# Design review: a minibinder for a phage head closure protein

The most distinctive feature of this site is a tryptophan near the end of the target chain, a broad aromatic surface among smaller greasy side chains. The target is a phage head closure protein from Clostridium sp., part of the family that helps seal the DNA-filled head. The binder is an 81-residue minibinder built from helices and short loops. Structures and binding outcomes here are all computed, none measured, and experiments might disagree.

Target sequence: MSISSSIINVGELKQLLELQRMEVTTDSSGFMEEELVTFAKCRCKVEFDDRLMREVFKDDGIDTTIVRIFTIRYVPNVTIKDRILFKGNVYEIYGFNNINEENRFLKIWARAIEQ

Starting binder sequence: GFHPLTFNELAKAFARRLREKFKDGKLSREEVRELMQRFIELFGDGNDEEDEEIEELFALLEADPDAFFDDWEEYVEKRNQ

This is the structural model for those sequences.
């Protein structure tokens, strides 16, 4: 069986997410507030595998059942300080992979923040 | 708290955990292969040239599992180039 099925197909990027970043804003009274502000809206593919995530993150003290891998077209300057908003849930980014370092696709692994 | 890991750090830590479970008899060769392939699919890159290298690597798992795990680190580092 071929493993070339891991090649990313843009047609599979069908769902929507928002990339968010903490910004400082000032209201009309001069008070400073921090809020998450969307800086990119991306089509994505969302994947998960509970058994694999247990093996990858087992000793990190997190609930792996809420870890997801998001594939998007490349967005520059994403950091682990950024957040993903997906289907009403905010996700904390644990890392990402610029596929083949080509600046075409970005895989992001992230965990939903409990509320 | 969880500290973020780079792709290389995740891949090496993952393989180390699988190696220990394999040595303890908790994973079969088939299960090691399946988990490693799934890791590459989810976290890795899609590259046709790496398909042949992956097949050669997994062939080693049958003959010499210790060599397979040792060579995994080399494979992971090559994917980040």
């Amino acid at each position: 069986m071929s493993i070339s099925s891991s090649i990313i197909n843009v047609g599979e990027l069908k769902q929507l997410l928002e990339l968010q970043r903490m910004e400082v804003t000032t209201d009309s009274s001069g008070f400073m507030e921090e809020e998450l502000v969307t800086f990119a809206k991306c089509r994505c593919k969302v994947e998960f595998d509970d058994r694999l995530m247990r093996e990858v993150f087992k000793d990190d003290g997190i609930d792996t059942t809420i870890v997801r891998i998001f594939t998007i077209r490349y967005v520059p300057n994403v950091t682990i300080k950024d957040r993903i908003l997906f289907k009403g849930n905010v996700y904390e980014i644990y890392g990402f992979n610029n596929i083949n370092e080509e600046n075409r696709f970005l895989k992001i692994w992230a965990r939903a923040i409990e509320q | 708290g969880f500290h973020p890991l780079t792709f290389n750090e995740l891949a090496k830590a993952f393989a180390r955990r699988l190696r220990e479970k394999f040595k303890d008899g908790k994973l079969s060769r088939e299960e090691v292969r399946e988990l490693m392939q799934r890791f590459i699919e989810l976290f890795g890159d899609g590259n046709d040239e790496e398909d042949e290298e992956i097949e050669e690597l997994f062939a080693l798992l049958e003959a010499d599992p210790d060599a397979f795990f040792d060579d995994w680190e080399e494979y992971v580092e090559k994917r980040n180039q």

That tryptophan is target W109. In the starting design, binder F7 and L10 on helix 1 and F43 at the end of helix 2 all lay against it. Beside it, target L52, M53, V56 and F57 formed a greasy patch covered by F14, F39, L42 and F43 of the binder. Charge framed the patch: binder K21 paired with target E55, and binder R38 with target D49. Further out, the binder's loop after helix 2 met target N97 and N100, and its third helix reached I3 near the start of the target chain.

Each candidate below was compared with the running best, beginning with the starting design.

## F14Y + F39H

In silico, F14Y + F39H should lower affinity for the target, and by a wide margin. The running best stayed as it was. F14 had packed against target L52, E55 and V56 from helix 1, while F39 covered V56 from helix 2. The model could not place the changed binder reliably, so its new contacts cannot be read. Both substitutions brought polar groups to a largely greasy patch, which may explain the loss, though the pair does not show which mattered more.

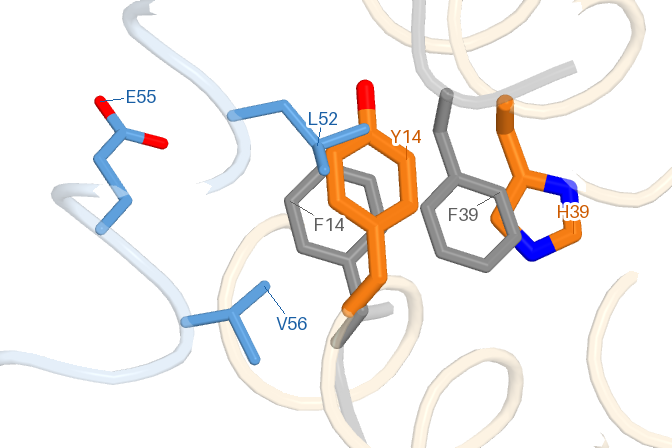
Close-up of F14Y and F39H, with the old side chains in gray, the new ones in orange, and target residues L52, E55 and V56 in blue. These views use one predicted model apiece and draw its polar contacts as dashes; some don't hold up in repeat predictions, and the text doesn't count them.

## F39L + F43L

With F39L + F43L, the binder appears to bind the target less tightly, according to the prediction, and the starting design was kept. F39 had rested on target V56. F43 had reached across L52, M53, V56, I69 and W109, while its backbone hydrogen-bonded to N97. No dependable placement emerged for the leucine version. Leucine is greasy but smaller than phenylalanine and lacks its flat ring, so poorer coverage of the patch is a plausible cause. The two positions could not be separated here.

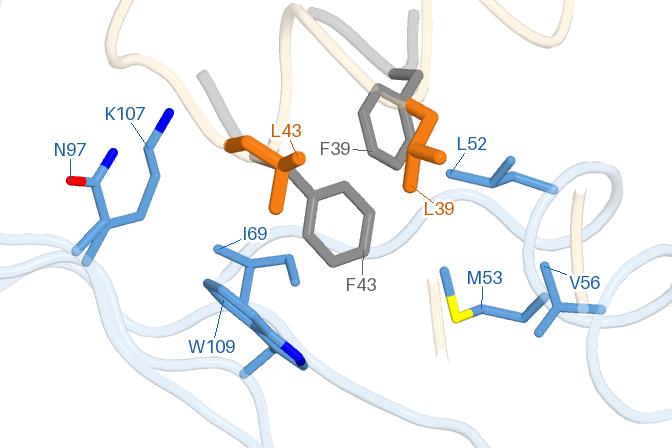
Close-up of F43L and F39L, with target residues L52, M53, V56, I69, N97, K107 and W109.

## G44H

Re: G44H on this binder — it binds the target more tightly, by prediction. It became the new running best. G44, in the loop after helix 2, had no side chain to offer and touched the target only through a backbone hydrogen bond to K107. H44 instead formed a hydrogen bond with target N100. Its neighbor D45 gave up its own bonds to N97 and N100, while F43 gained contact with F57 and F7 with N97. The likeliest reason for the gain is that histidine brought a polar side chain to a polar stretch of the target.

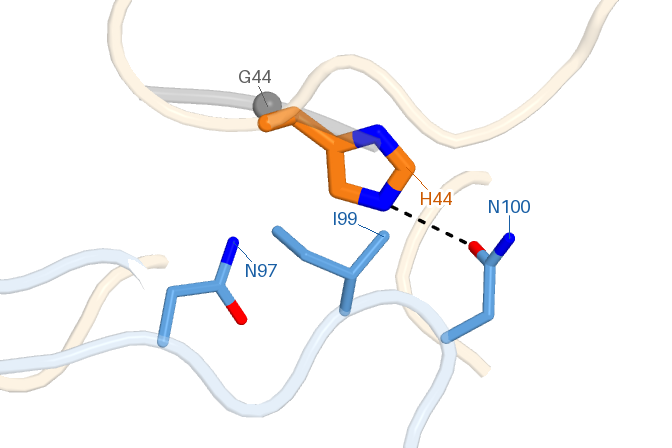
Close-up of G44H, with target residues N97, I99 and N100.

## F43K + G46A

Given F43K + G46A, the model would expect binding that is greatly diminished. The G44H design remained the one to beat. F43 lay against target M53, V56, F57, I69 and W109, and G46 shared a backbone-to-backbone hydrogen bond with S6. Neither replacement could be placed with any certainty. A charged lysine is a poor match for that greasy surface, a probable contributor, but the part played by G46A is unknown.

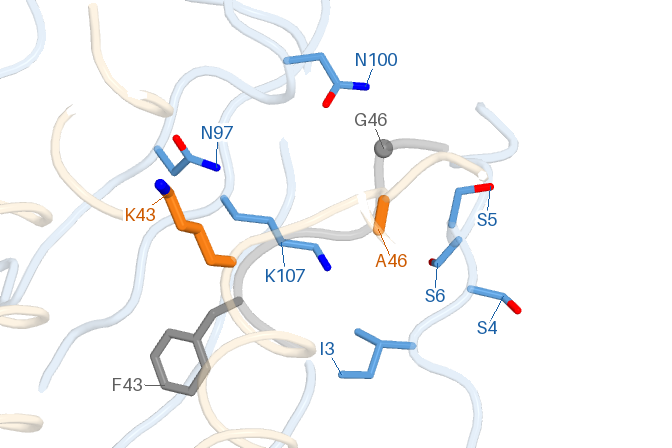
Close-up of F43K and G46A, with target residues I3, S4, S5, S6, N97, N100 and K107.

## F43L

The F43L change seems to hurt, with a large predicted loss, and it was not carried forward. Here the substitution stood alone. Phenylalanine had covered M53, V56, F57, I69 and W109 of the target, with its backbone bonded to N97; the leucine version gave no reliable picture of what replaced those contacts. Since leucine is also greasy, the result suggests that hydrophobic character is not enough at this position and that the size or aromatic ring of phenylalanine matters.

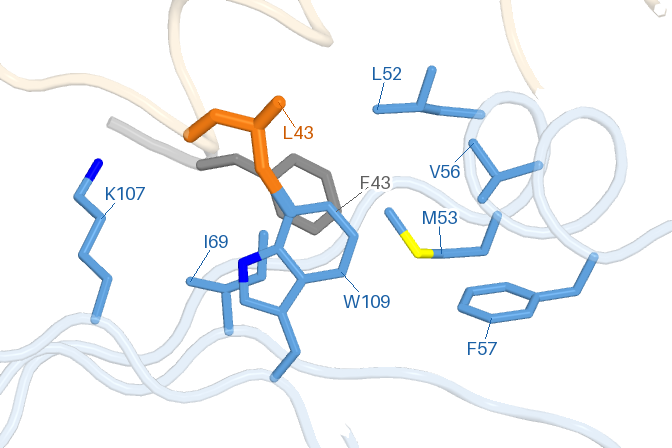
Close-up of F43L, with target residues L52, M53, V56, F57, I69, K107 and W109.

## L42F + D45E

Binding verdict, L42F + D45E in the binder: steady, as predicted. With no clear advantage, the running best was retained. L42, on helix 2, had packed against target E47 and L52. F42 spread further, onto F48, D49, M53 and I69, and kept the backbone bond to K107. In the loop, E45 touched I7 and I8, hydrogen-bonded to the backbone of I8 and formed a salt bridge with R104. These added contacts brought no predicted gain, and the contacts do not say why.

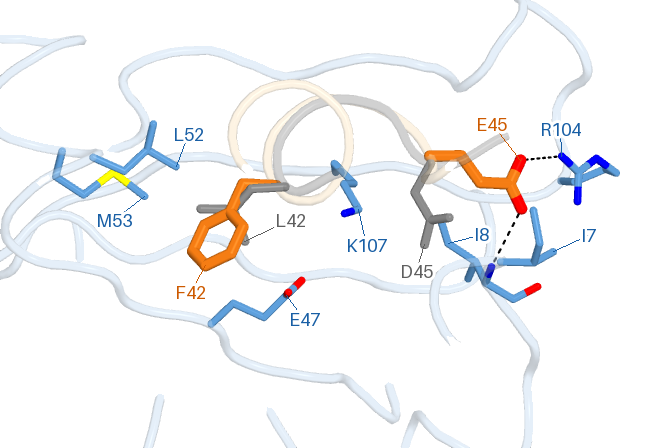
Close-up of L42F and D45E, with target residues I7, I8, E47, L52, M53, R104 and K107.

## F14I + F43M

In silico, F14I + F43M should lower affinity for the target substantially. The design without them was kept. F14 had covered target L52, E55 and V56; F43 had covered M53, V56, F57, I69 and W109. The altered binder could not be positioned dependably. Both newcomers are greasy but lack an aromatic ring, and its loss at position 43 may be to blame, in keeping with F43L. The share due to F14I remains open.

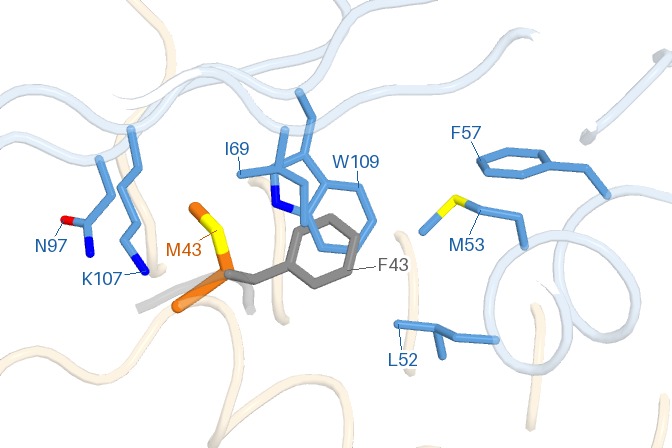
Close-up of F43M, with target residues L52, M53, F57, I69, N97, K107 and W109.

## R33L + E50D

With R33L + E50D, the binder appears to bind the target less tightly in the prediction, so neither substitution was adopted. R33 on helix 2 had no lasting contact with the target before or after the change. E50, at the start of helix 3, had only brushed target S2, and D50 lost even that. So little contact changed that the interface does not explain the decline.

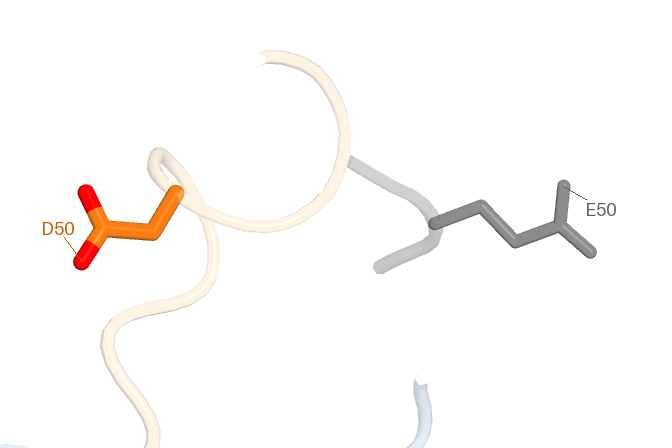
Close-up of E50D, with the old binder laid onto the new pose and no target residue close enough to be drawn.

## F14K

Re: F14K on this binder — it binds the target more loosely, by prediction. F14 was therefore retained. The phenylalanine had touched target L52, E55 and V56, whereas K14 kept only V56. F39 picked up contact with L52, evidently without making up the difference. Lysine might have been expected to pair with acidic E55, but no such salt bridge appeared. Trading a greasy ring for a charged chain beside V56 is the probable cost.

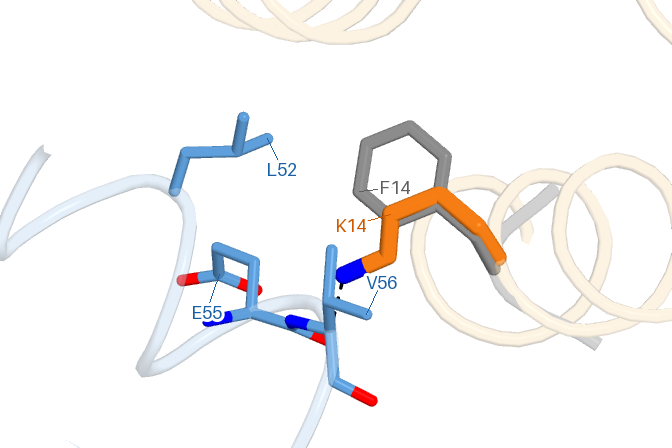
Close-up of F14K, with target residues L52, E55 and V56.

## F7A

Given F7A, the model would expect binding that is diminished. The running best kept its phenylalanine. F7, on helix 1, had packed on target N97 and W109; the much smaller A7 only grazed them. Hydrogen bonds from H44 to N100 and from N80 to N97 also disappeared. Because this was a single substitution, the loss can be assigned to it, most simply through the missing aromatic bulk against the tryptophan.

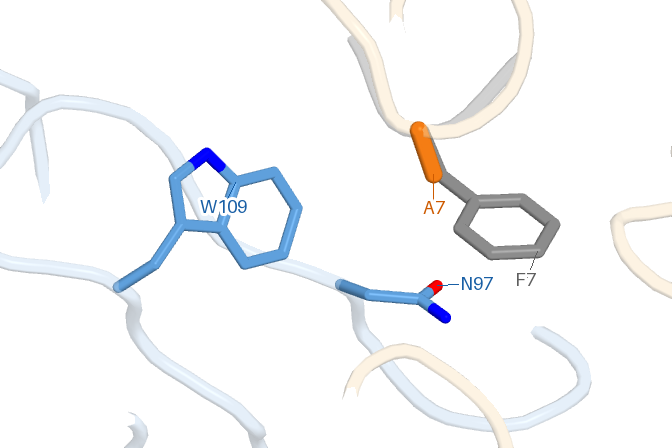
Close-up of F7A, with target residues N97 and W109.

## L18F + D45F

The L18F + D45F change seems to hurt, with a large predicted drop, and the earlier design stood. F18 on helix 1 gained contact with target L52 and E55. In the loop, though, D45 had packed on I8, while F45 made only slight contact with S4. The whole binder shifted, and F14 and L35 both lost E55. Replacing a small acid with a large greasy ring may have disturbed the loop, but the pair leaves this unproven.

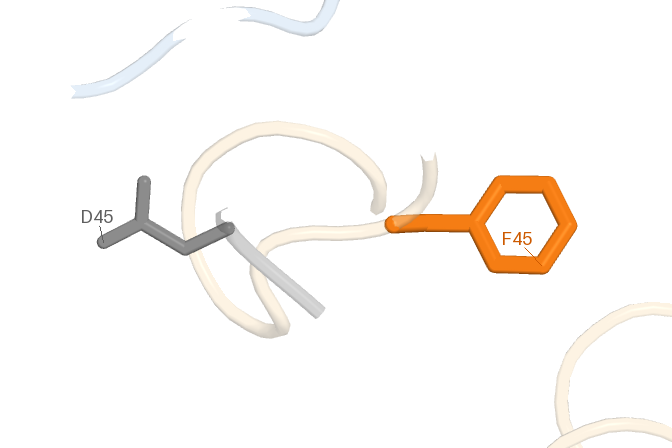
Close-up of D45F, with the old binder laid onto the new pose and no target residue close enough to be drawn.

## L5Y + G46P

Binding verdict, L5Y + G46P in the binder: improved, as predicted. This pair was carried forward. L5, just before helix 1, had skimmed target Y94, G95 and W109; Y5 formed a backbone-to-backbone hydrogen bond with Y94. In the other loop, P46 packed on S4 in place of G46's backbone bond to S6. D45 now hydrogen-bonded to the backbone of I8, and H44 moved its bond from N100 to N97. Proline's rigidity may have steadied the loop, though the gain cannot be divided between the two substitutions.

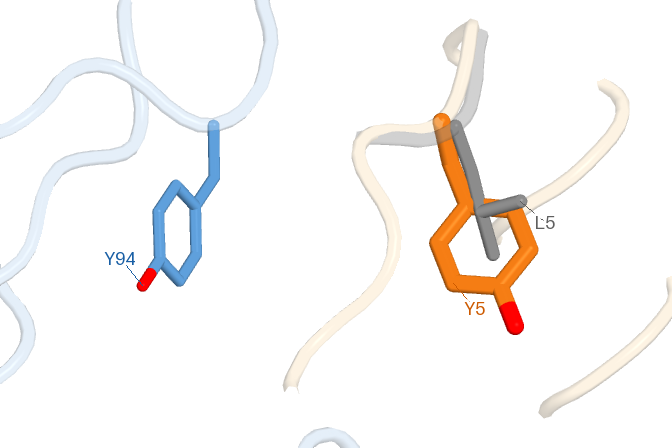
Close-up of L5Y, with target residue Y94.

## F2K + H44Y

In silico, F2K + H44Y should lower affinity for the target. Both original residues stayed. F2, near the start of the chain, had no lasting contact, and K2 came to rest on target Y94. Y44 kept the backbone bond to K107 and exchanged H44's hydrogen bond with N97 for one with N100. Meanwhile R17 lost its contact with K58. With contacts gained as well as lost, the interface gives no clear reason for the decline.

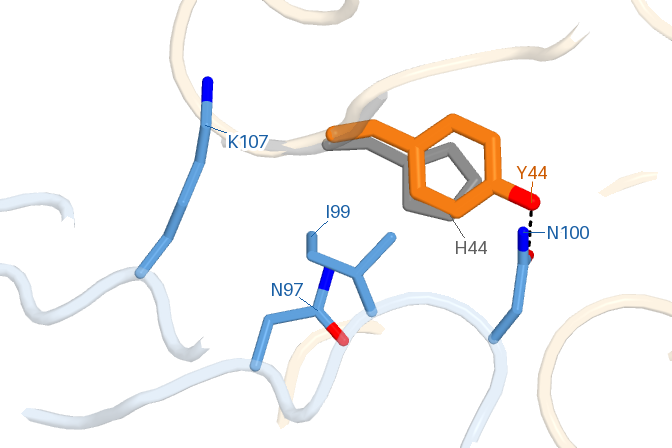
Close-up of H44Y, with target residues N97, I99, N100 and K107.

## H3S + L35Y

With H3S + L35Y, the binder appears to bind the target far less tightly, on the model's prediction. The running best was unchanged. H3 had no steady contact to lose. L35, on helix 2, had packed on target L52 and E55, and the tyrosine version could not be placed reliably. Tyrosine is bulkier than leucine, so crowding is possible, but the pairing with H3S leaves the cause uncertain.

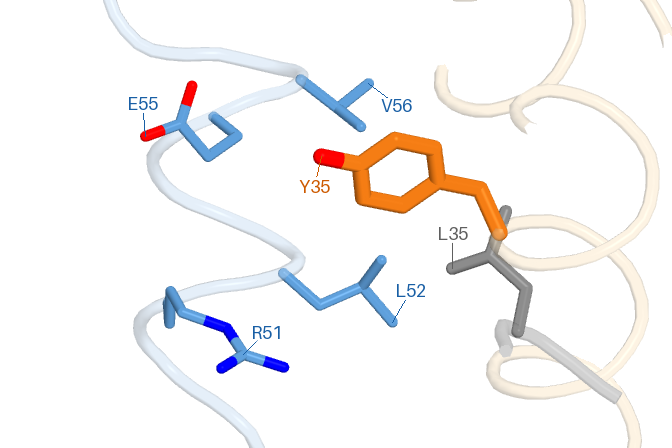
Close-up of L35Y, with target residues R51, L52, E55 and V56.

## E50M + D51A

Re: E50M + D51A on this binder — it binds the target more tightly, by prediction, and it replaced the running best. Both positions open helix 3, facing the start of the target chain. E50 had only grazed N100, where M50 packed properly. D51 had lightly touched S2, I3 and S4, and A51 settled on I3. D45 also gained a hydrogen bond to the backbone of S6. Swapping two acids for greasy side chains probably suited I3 better, with the credit shared.

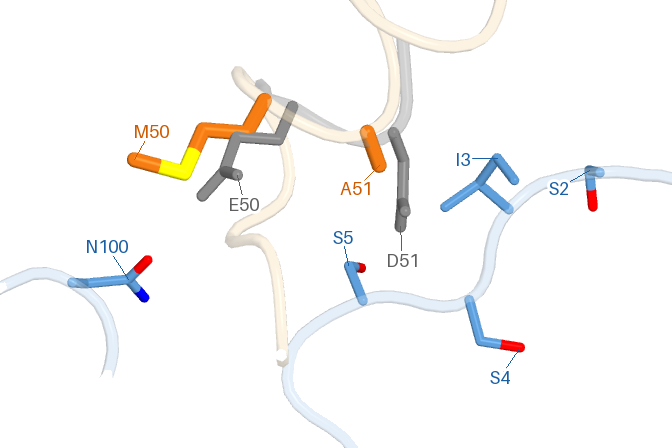
Close-up of D51A and E50M, with target residues S2, I3, S4, S5 and N100.

## F14L + L35N

Given F14L + L35N, the model would expect binding that is improved, and the pair was carried forward. L14 held on to target E55 and V56 while giving up L52. N35 barely met L52, where L35 had packed on R51. Y5 gained contacts with D60, I62 and Y94, although F7 lost N97 and F43 lost V56. Leucine preserved greasy contact with V56, which may have helped; the pair does not reveal which substitution drove the gain.

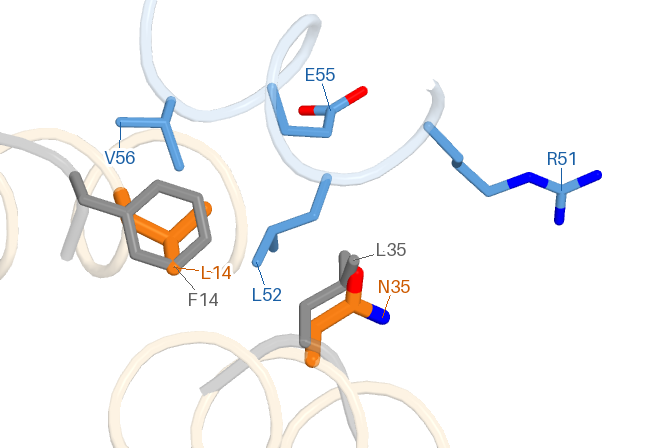
Close-up of F14L and L35N, with target residues R51, L52, E55 and V56.

## N35Y + L42E

The N35Y + L42E change seems to hurt, with a large predicted loss, and it was set aside. N35 had scarcely touched target L52. L42 had packed on E47, D49 and L52, with its backbone bonded to K107. No trustworthy placement was found for the new pair. Glutamate at position 42 would sit near two acidic target residues, so charge repulsion is a likely contributor, though N35Y may also have played a part.

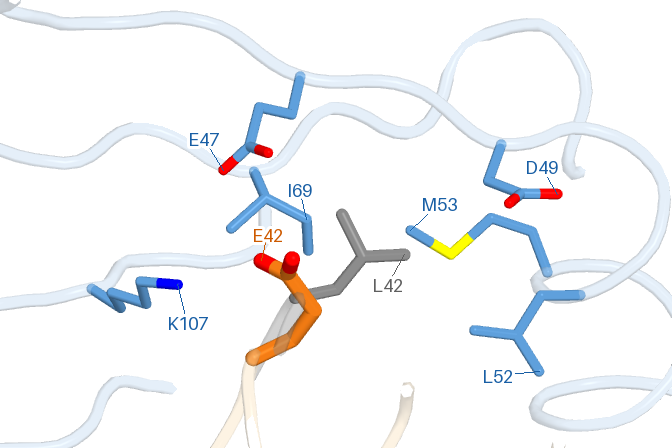
Close-up of L42E, with the variant laid onto the earlier design's pose and target residues E47, D49, L52, M53, I69 and K107.

## The final design

The overall best was the F14L + L35N candidate, which also carries G44H, L5Y, G46P, E50M and D51A. Its predicted binding is far better than that of the starting design.

Final binder sequence: GFHPYTFNELAKALARRLREKFKDGKLSREEVRENMQRFIELFHDPNDEMAEEIEELFALLEADPDAFFDDWEEYVEKRNQ

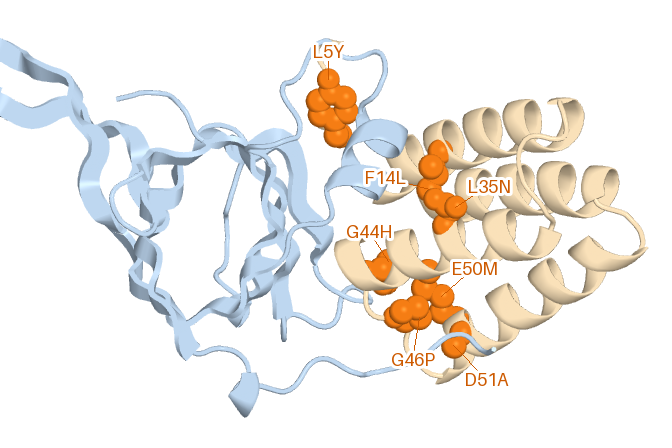
The whole final complex, with the target in pale blue, the binder in pale orange, and the side chains that differ from the start as orange spheres.

## What this target wants from a binder

The predictions favor an aromatic anchor at the tryptophan. Binder F43 covers target M53, I69 and W109, and leucine alone in its place was costly; lysine and methionine also fared badly, though each came with a second substitution. F7 deserves similar protection, since alanine alone weakened predicted binding.

Around target V56, position 14 favors a greasy side chain, but not every one. Leucine was accepted alongside L35N, lysine alone was unfavorable, and tyrosine and isoleucine failed only in pairs. Position 42 tolerated leucine or phenylalanine, while glutamate near target E47 and D49 looks unwise. At position 35, small asparagine was compatible with a gain, and tyrosine appeared in two poor pairs.

The loop after helix 2 favors polar side chains that can meet the target's N97, N100 and opening segment. H44 has the clearest support, because G44H was tried alone. D45 bonds to the backbone of target S6, I7 and I8 in the final model; glutamate there was neutral in its pair, and phenylalanine came with a large loss. P46 and Y5 improved the prediction together, so their separate worth is unknown.

At the start of helix 3, the predictions favor M50 and A51 over acids, with A51 resting on target I3. Around the rim, charge should be matched: in the final model R17 pairs with target D59, K21 with E55 and R38 with D49. The main things to avoid are shrinking the aromatics at W109, placing charge on the greasy patch, and filling the polar loop with a bulky greasy ring.